Scientist: The target is a peptidase from Pseudomonadota: MSACAGSEPFALQVIGNSMMPEFPDGCIVIIEPDGVIKDGSYVVADTDEEVLLRRARTDGNKWWLEALEPGHPDIPSPGPTSMRGLVIQRAGRRRKDRKYYL

The starting binder is a nanobody, numbered sequentially along its chain: QVQLQESGGGLVQAGSSLRLACAATGSDFSTNLMGWYRQAPGKQRGMVAIITSGGITFYADSVKGRFTISRDNAKNTVYLQMNSLKPEDTATYYCHANVVRPGREVNNYERYWGQGTQVTVSS

Modelled complex:
């Protein structure tokens, strides 16, 4: 498969509070479409109705998507094939607001 | 749906300036998250600068203080002013747009890339 626009890292702005406090509303994340997704990875994932930023979880057999903010039920997931990419960086205007994930 | 066309690349000496432009057509530009990315041969494409619909900017550490992203919503154009260019800035520069659908708590988006424009900085 040749490289295409969907395979390159890109920035995405977080909307809403479901991933507080780690990803506040309006923050910028860098997404790696070809990243290796493991238990605890932060991901952009498709669900039946929407595209979500979530923490991917697995027990080795099943996958599910967790919000960090309380009050959001876990969402069953088919796994990494349903995920658009791995969060590898939280961008920030100040150095203290930046974080790398990998 | 969205088409992005970059211009302004070229070959320049170290220490020079260049201004890249990216013209967008095909959708309402004012709501898009826009950005510049670059890719040198053998390297992964990386973020250079991001500008939100509200004009808030973010920069890679390697270009902060030297590069400035801006947008002109009346012209549907995003710019990258590149000052104090270094040989390590040599890359193909790509414009990127995220179109985010409003009214959702979480992102739902479409992504668009331009064709790229070459910047070569010689010593």
């Amino acid at each position: 498969m040749s490289a295409c626009a969907g395979s390159e890292p890109f920035a995405l702005q977080v909307i809403g509070n479901s991933m507080m406090p780690e990803f506040p509303d309006g923050c910028i994340v860098i997404i790696e479409p070809d990243g290796v997704i493991k238990d605890g990875s932060y991901v952009v994932a498709d669900t039946d109705e929407e595209v979500l930023l979530r923490r991917a979880r697995t027990d080795g057999n099943k996958w599910w998507l967790e919000a960090l903010e309380p009050g959001h039920p876990d969402i069953p997931s088919p796994g990494p094939t349903s995920m658009r990419g791995l969060v590898i960086q939280r961008a920030g205007r100040r150095r203290k607001d930046r974080k790398y994930y990998l | 749906q969205v088409q992005l066309q970059e211009s302004g690349g070229g070959l320049v000496q170290a220490g020079s300036s260049l201004r890249l432009a990216c013209a967008a057509t095909g959708s309402d530009f004012s709501t898009n998250l826009m950005g510049w990315y670059r890719q040198a041969p053998g390297k992964q494409r990386g973020m250079v600068a991001i500008i939100t619909s509200g004009g808030i900017t973010f920069y890679a550490d390697s270009v902060k203080g030297r590069f400035t992203i801006s947008r002109d919503n009346a012209k549907n154009t995003v710019y990258l002013q590149m000052n104090s260019l270094k040989p390590e800035d040599t890359a193909t520069y790509y414009c990127h747009a995220n179109v985010v659908r409003p009214g959702r708590e979480v992102n739902n988006y479409e992504r668009y890339w331009g064709q790229g424009t070459q910047v070569t900085v010689s010593s």

Colleague: The structures and binding outcomes here are all predictions, with no experimental measurements behind them.

Scientist: Does the binder double mutation T52K and E105P give the target a stronger partner than the starting design?

Colleague: No, a far weaker one is predicted. T52 in CDR2 only grazes target Q13, and E105 in CDR3 only grazes target I15, yet the mutant cannot be placed reliably. Lysine adds length and charge, while proline restricts the backbone and removes its hydrogen-bond donor. Either could be responsible. The starting design remains the template, the best design so far, on which each mutant is built.

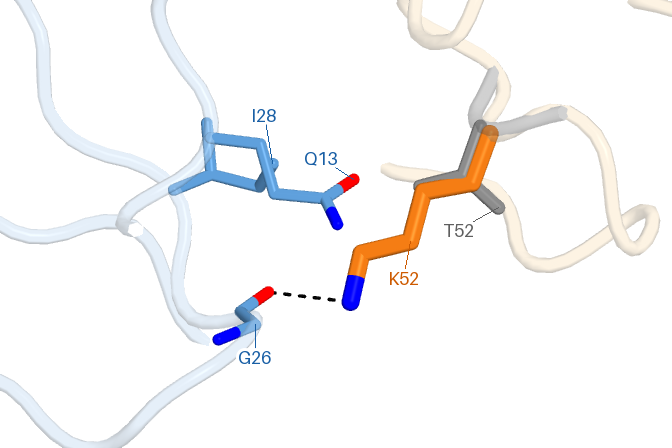
T52K beside target Q13, G26 and I28, with the old side chain gray, the new one orange and target residues blue. Each close-up shows one of several predicted models, with close polar atoms joined by dashes; the text counts only contacts that most of the models share.

Scientist: What is the expected affinity change for F58T with R104Y?

Colleague: An increase, so this becomes the template. In CDR2, F58 lies against target I28, G92 and R93, and the smaller threonine keeps only I28. In CDR3, R104's hydrogen bond to the backbone of target E49 gives way to tyrosine packing against target E50 and V51. The binder also shifts, with its framework Q44 trading a hydrogen bond to target E32 for one to the backbone of target S7. The new ring packing may help, but neither mutation can take sole credit.

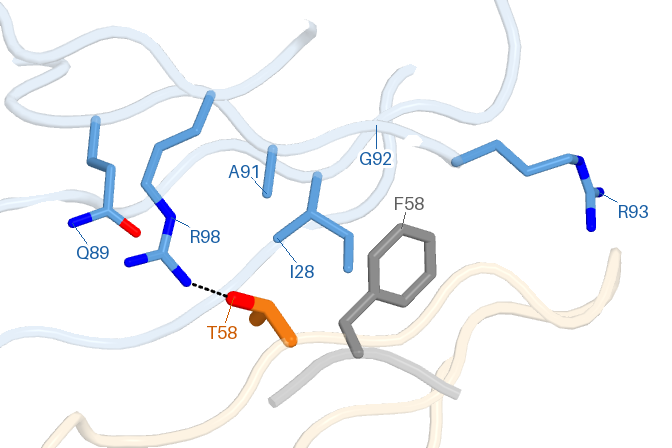
F58T near target I28, A91, G92 and R93.

Scientist: Does L33I with I56S weaken or strengthen the association?

Colleague: It is predicted to weaken it greatly. L33 in CDR1 rests on target L12 and Q13, and I56 in CDR2 on target I28, G92 and R93. With one reshaped and the other made small and polar, no dependable binding arrangement emerges. Lost hydrophobic packing at either site is a plausible cause.

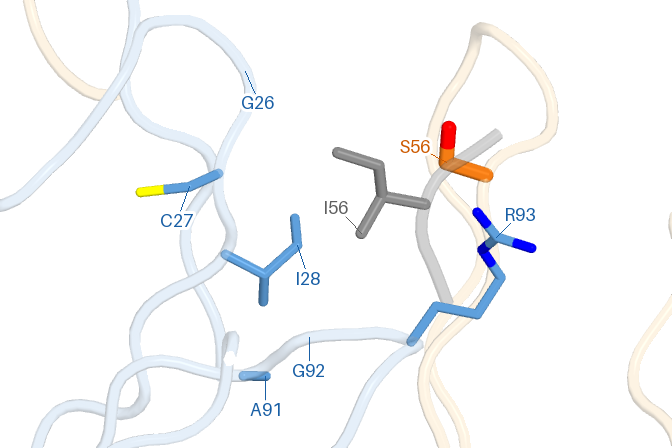
I56S near target I28, G92 and R93.

Scientist: Can you tell me whether L33V alone damages the interface?

Colleague: Yes, predicted binding suffers badly, and the mutant has no convincing position on the target. Valine is still hydrophobic, but it is shorter and branches nearer the backbone, so it may not fit against target L12 and Q13 as leucine does.

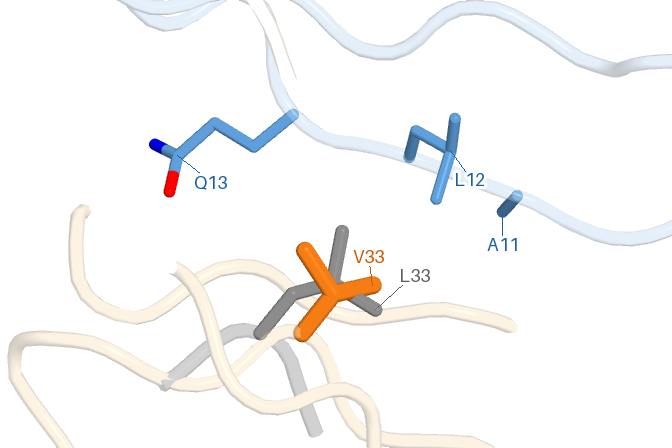
L33V beside target A11, L12 and Q13.

Scientist: Does L33F make a stronger partner than the template?

Colleague: No, the modelled partner is much weaker, again without a trustworthy placement. Phenylalanine brings a large, flat ring to the spot where leucine meets target L12 and Q13. Since larger and smaller hydrophobic residues both fare poorly, shape probably matters here.

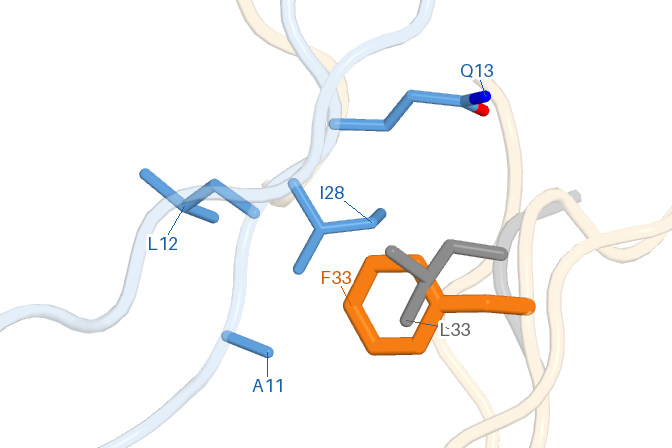
L33F beside target A11, L12, Q13 and I28.

Scientist: How is affinity expected to change with N107T?

Colleague: It is expected to rise, and T107 joins the template. Both residues at this CDR3 position pair backbone to backbone with target Q13 and also hydrogen-bond to its main chain. Threonine, however, packs against target Q13 and I15, whereas asparagine meets L12 and Q13. Its hydroxyl probably preserves the polar link while its methyl suits the nonpolar I15. Nearby, binder E105 gains a hydrogen bond to the backbone of target L53, and binder Y109 settles onto target F10 and L12, although binder D61 loses its salt bridge with target R98.

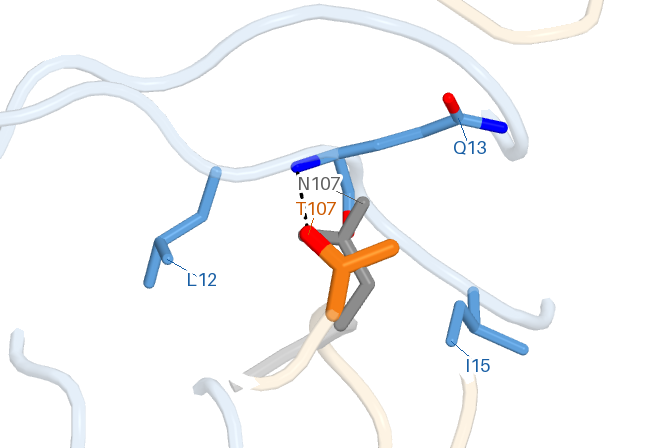
N107T beside target L12, Q13 and I15.

Scientist: Do I56D and E105Y together weaken or strengthen the association?

Colleague: They weaken it sharply in the prediction, leaving the binder's placement uncertain. In this template, E105 pairs its backbone with target I15 and V51, hydrogen-bonds to target S18 and the L53 backbone, leans on target L52 and forms a salt bridge with target R54. Tyrosine cannot supply that charge, and aspartate at 56 puts a charge where isoleucine covers target I28. Either change could be costly.

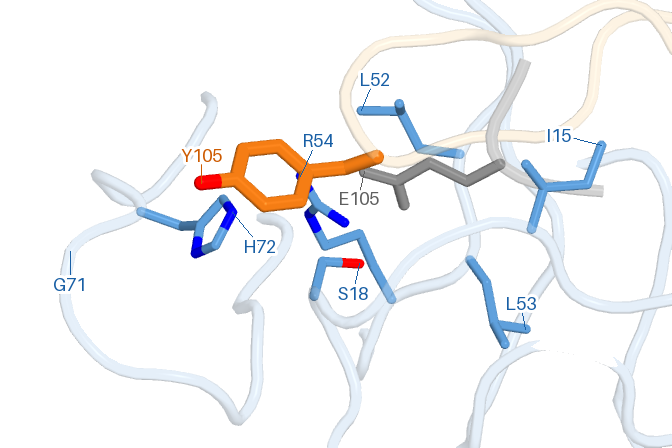
E105Y overlaid on the template's pose, near target I15, S18, L52, L53 and R54.

Scientist: Does I56S combined with Y104R damage the interface?

Colleague: Yes, computed binding suffers heavily, and the binder moves. Serine has no stable contact to replace I56's packing against target I28, G92 and R93. Arginine gives up tyrosine's hold on target V51 and merely skims target I15, E49 and E50. Both sites lose packing, so the blame cannot be assigned.

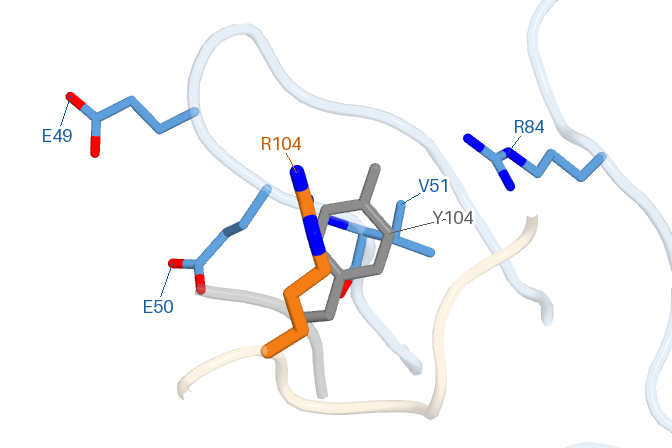
Y104R near target E49, E50, V51 and R84.

Scientist: Would T107S with Y109D give the target a stronger partner?

Colleague: No, a far weaker one is expected. Serine keeps the hydrogen bonds to target Q13 but, lacking the methyl, loses target I15. Aspartate at 109, also in CDR3, leaves target F10 and L12 and only brushes target R84. Binder N98 loses its hydrogen bond to the target A11 backbone as well. Uncovering nonpolar surface is a likely explanation.

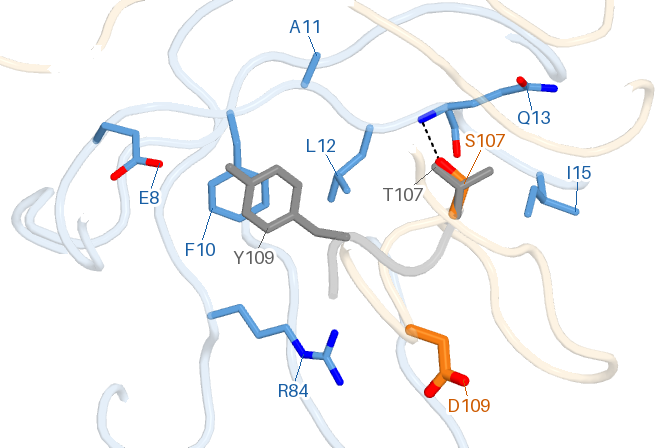
T107S and Y109D with target F10, L12, Q13, I15 and R84.

Scientist: What affinity change is expected from Y104I?

Colleague: A large predicted decrease. Tyrosine lies against target V51, while isoleucine finds no lasting contact. Its neighbours lose contacts too: binder E105 with the target L53 backbone, and binder V106 with target V44. The ring may both reach the target and help seat this stretch of CDR3.

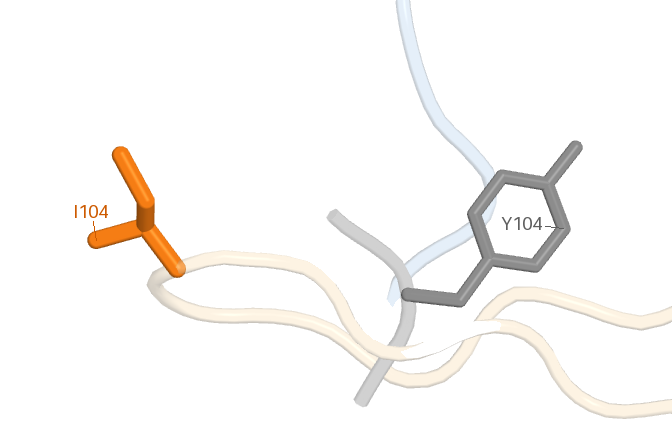
Y104I, with the template overlaid on the mutant's pose.

Scientist: Does G103D with Y104F weaken or strengthen the association?

Colleague: It greatly weakens the modelled association. Phenylalanine still rests on target V51. G103 in CDR3 lightly touches target E50, V51 and L52, while aspartate grazes only E50, and binder E105 loses its bond to the target L53 backbone. An acid beside target E50 may be unfavorable, but losing glycine's flexibility or tyrosine's hydroxyl could also matter.

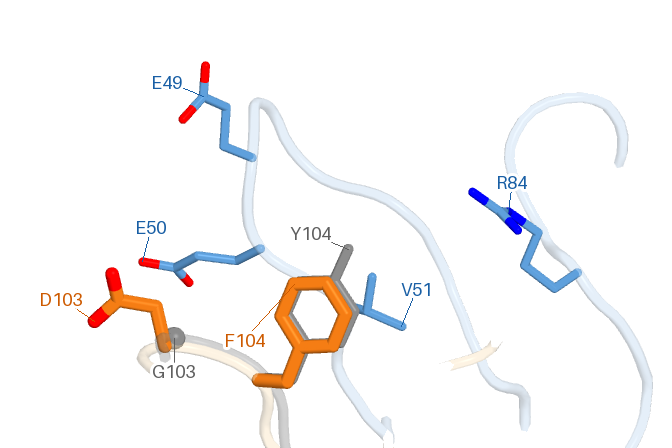
G103D and Y104F near target E49, E50, V51 and R84.

Scientist: Is the interface damaged by E105W with V106T?

Colleague: Yes, binding is predicted to suffer severely, and no reliable complex emerges. Tryptophan replaces the carboxylate that pairs with target R54 with a bulky, neutral ring. Threonine resembles valine in shape but puts a hydroxyl where V106 meets the hydrophobic target residues L12 and V44. Both look like chemical mismatches, though their effects are not separated.

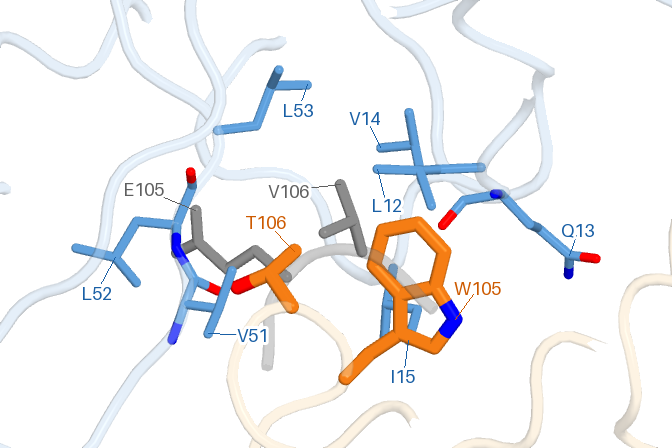
E105W and V106T overlaid on the template's pose, near target L12, I15, V51, L52 and L53.

Scientist: Do S53P and T107Q make a stronger partner than the template?

Colleague: No, a much weaker one by prediction. S53 in CDR2 hydrogen-bonds to target Q13 through both backbone and side chain, whereas proline hardly meets it. Glutamine at 107 still packs against target Q13 and I15 but loses threonine's hydrogen bonds. Two binder loops thus give up their polar links to target Q13, which probably explains the drop.

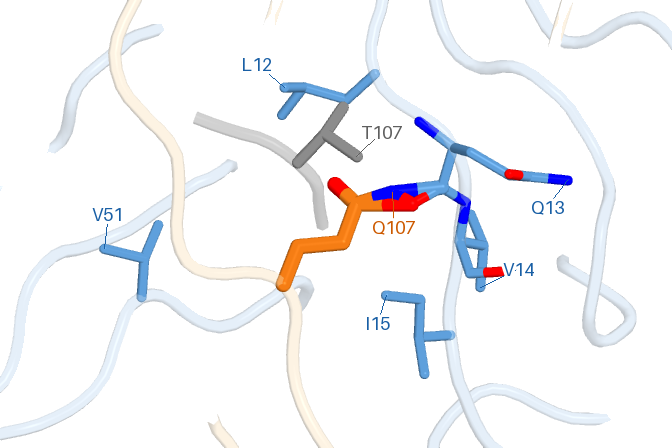
T107Q near target L12, Q13 and I15, with the template overlaid on the mutant's pose.

Scientist: What is the expected effect of Y109F on affinity?

Colleague: A decrease, though milder than the predicted losses so far. Only a hydroxyl is removed, yet the ring leaves target F10 and L12 and just skims target R84. Binder M47 also loses contact with target I30. The hydroxyl may help hold the ring in place.

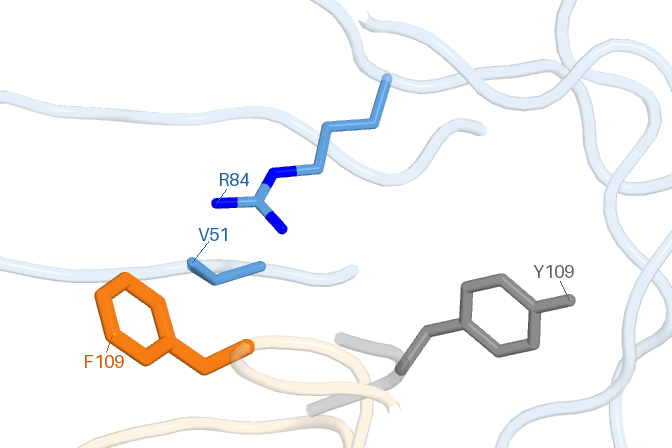
Y109F near target V51 and R84, with the template overlaid on the mutant's pose.

Scientist: Does L33T weaken or strengthen the association?

Colleague: The computed association is far weaker. Threonine loses leucine's packing against target L12 and Q13 and only brushes target A11. The binder shifts, separating its M47 from target I30 and its I50 from target A11. This fits the idea that leucine's shape helps seat the surrounding interface.

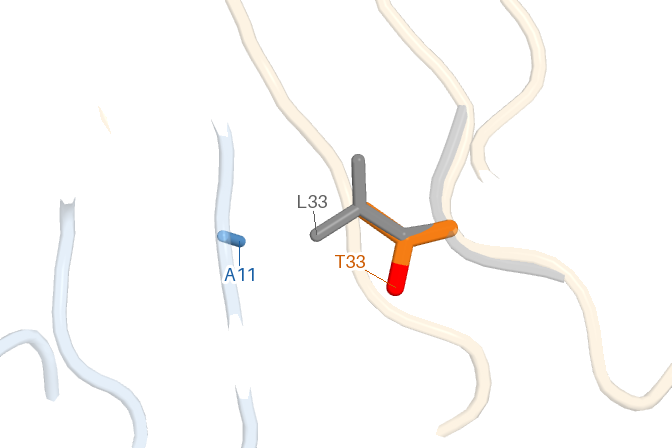
L33T near target A11, with the template overlaid on the mutant's pose.

Scientist: Can you tell whether G103V harms the interface?

Colleague: Yes, expected binding falls steeply, with no credible placement for the mutant. Glycine's faint contacts with target E50, V51 and L52 do not explain that. Given the earlier mutant containing G103D, the loop may need glycine's backbone freedom or lack room for a side chain.

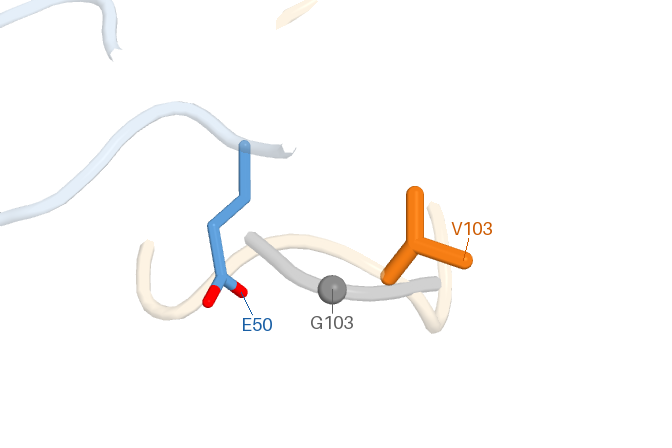
G103V beside target E50.

Scientist: Does T52S with T57M give the target a stronger partner?

Colleague: Yes, a stronger one is predicted, and both CDR2 mutations enter the template. T52 packs against target Q13 and I28, while serine keeps only I28. Position 57 grazes target I28 before and after, and binder N98 loses its hydrogen bond to the target A11 backbone. These contacts do not account for the gain, and neither mutation is tested alone.

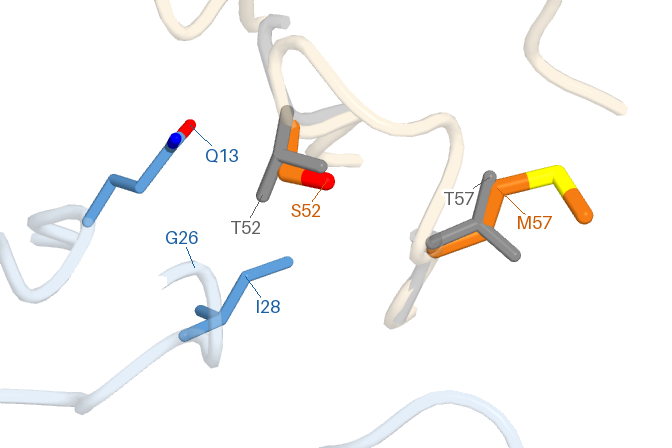
T52S and T57M near target Q13, G26 and I28.

Scientist: What affinity change is expected for I50L with M57I?

Colleague: A large computed decrease. Leucine at 50 in CDR2 meets target A11 and I28 just as isoleucine does, while position 57 loses its light touch on I28. Binder Y37 loses its hydrogen bond to the target A11 backbone, and binder T58 comes off target I28. Altered branching at either site may disturb these neighbours.

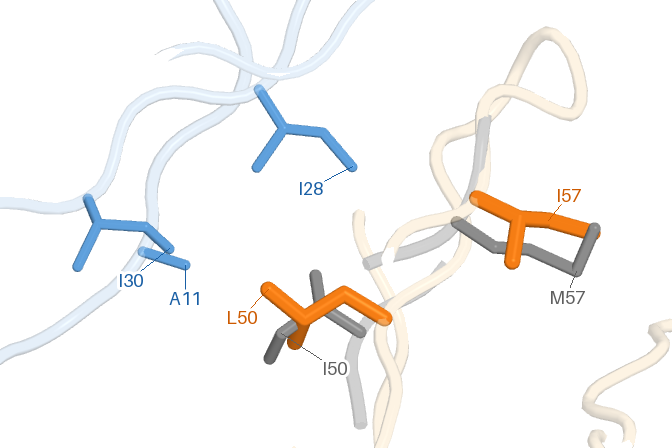
I50L and M57I near target A11, I28 and I30.

Scientist: Which design is best overall?

Colleague: The one carrying T52S, T57M, F58T, R104Y and N107T. Its interface is modelled with confidence, and it is predicted to bind far better than the starting design.

Its sequence is: QVQLQESGGGLVQAGSSLRLACAATGSDFSTNLMGWYRQAPGKQRGMVAIISSGGIMTYADSVKGRFTISRDNAKNTVYLQMNSLKPEDTATYYCHANVVRPGYEVTNYERYWGQGTQVTVSS

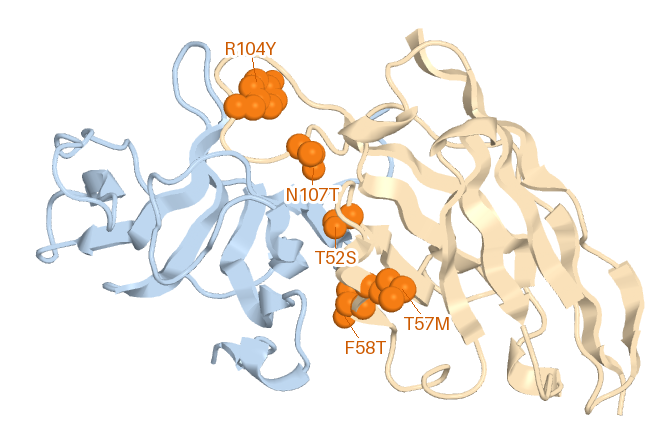
The final complex, with the target pale blue, the binder pale orange and side chains that differ from the start as orange spheres.

Scientist: What does this target want from a binder?

Colleague: The predictions favor a CDR3 whose backbone pairs with target Q13, I15 and V51, and whose side chains cover the nonpolar surface nearby. Single mutations support glycine at binder position 103, tyrosine at 104 against target V51, threonine at 107 bonding to target Q13 while covering I15, and tyrosine at 109 over target F10 and L12. In the final design, Y109 also hydrogen-bonds to target E8, suggesting a role for its hydroxyl. In CDR1, leucine at 33 fits target L12 and Q13 better than valine, threonine or phenylalanine.

Double mutants point, less firmly, to an acid at binder position 105 facing target R54, a small hydrophobic residue at 106, a hydrogen-bonding serine at 53, and isoleucines at 50 and 56 around target I28. Binder S52, M57 and T58 belong to favored pairs, but their individual value is unknown.

The predictions argue against putting polar or charged residues at the hydrophobic contacts, prolines where the backbone hydrogen-bonds, or a side chain at 103. Even conservative replacements at 33 and 109 lower predicted binding.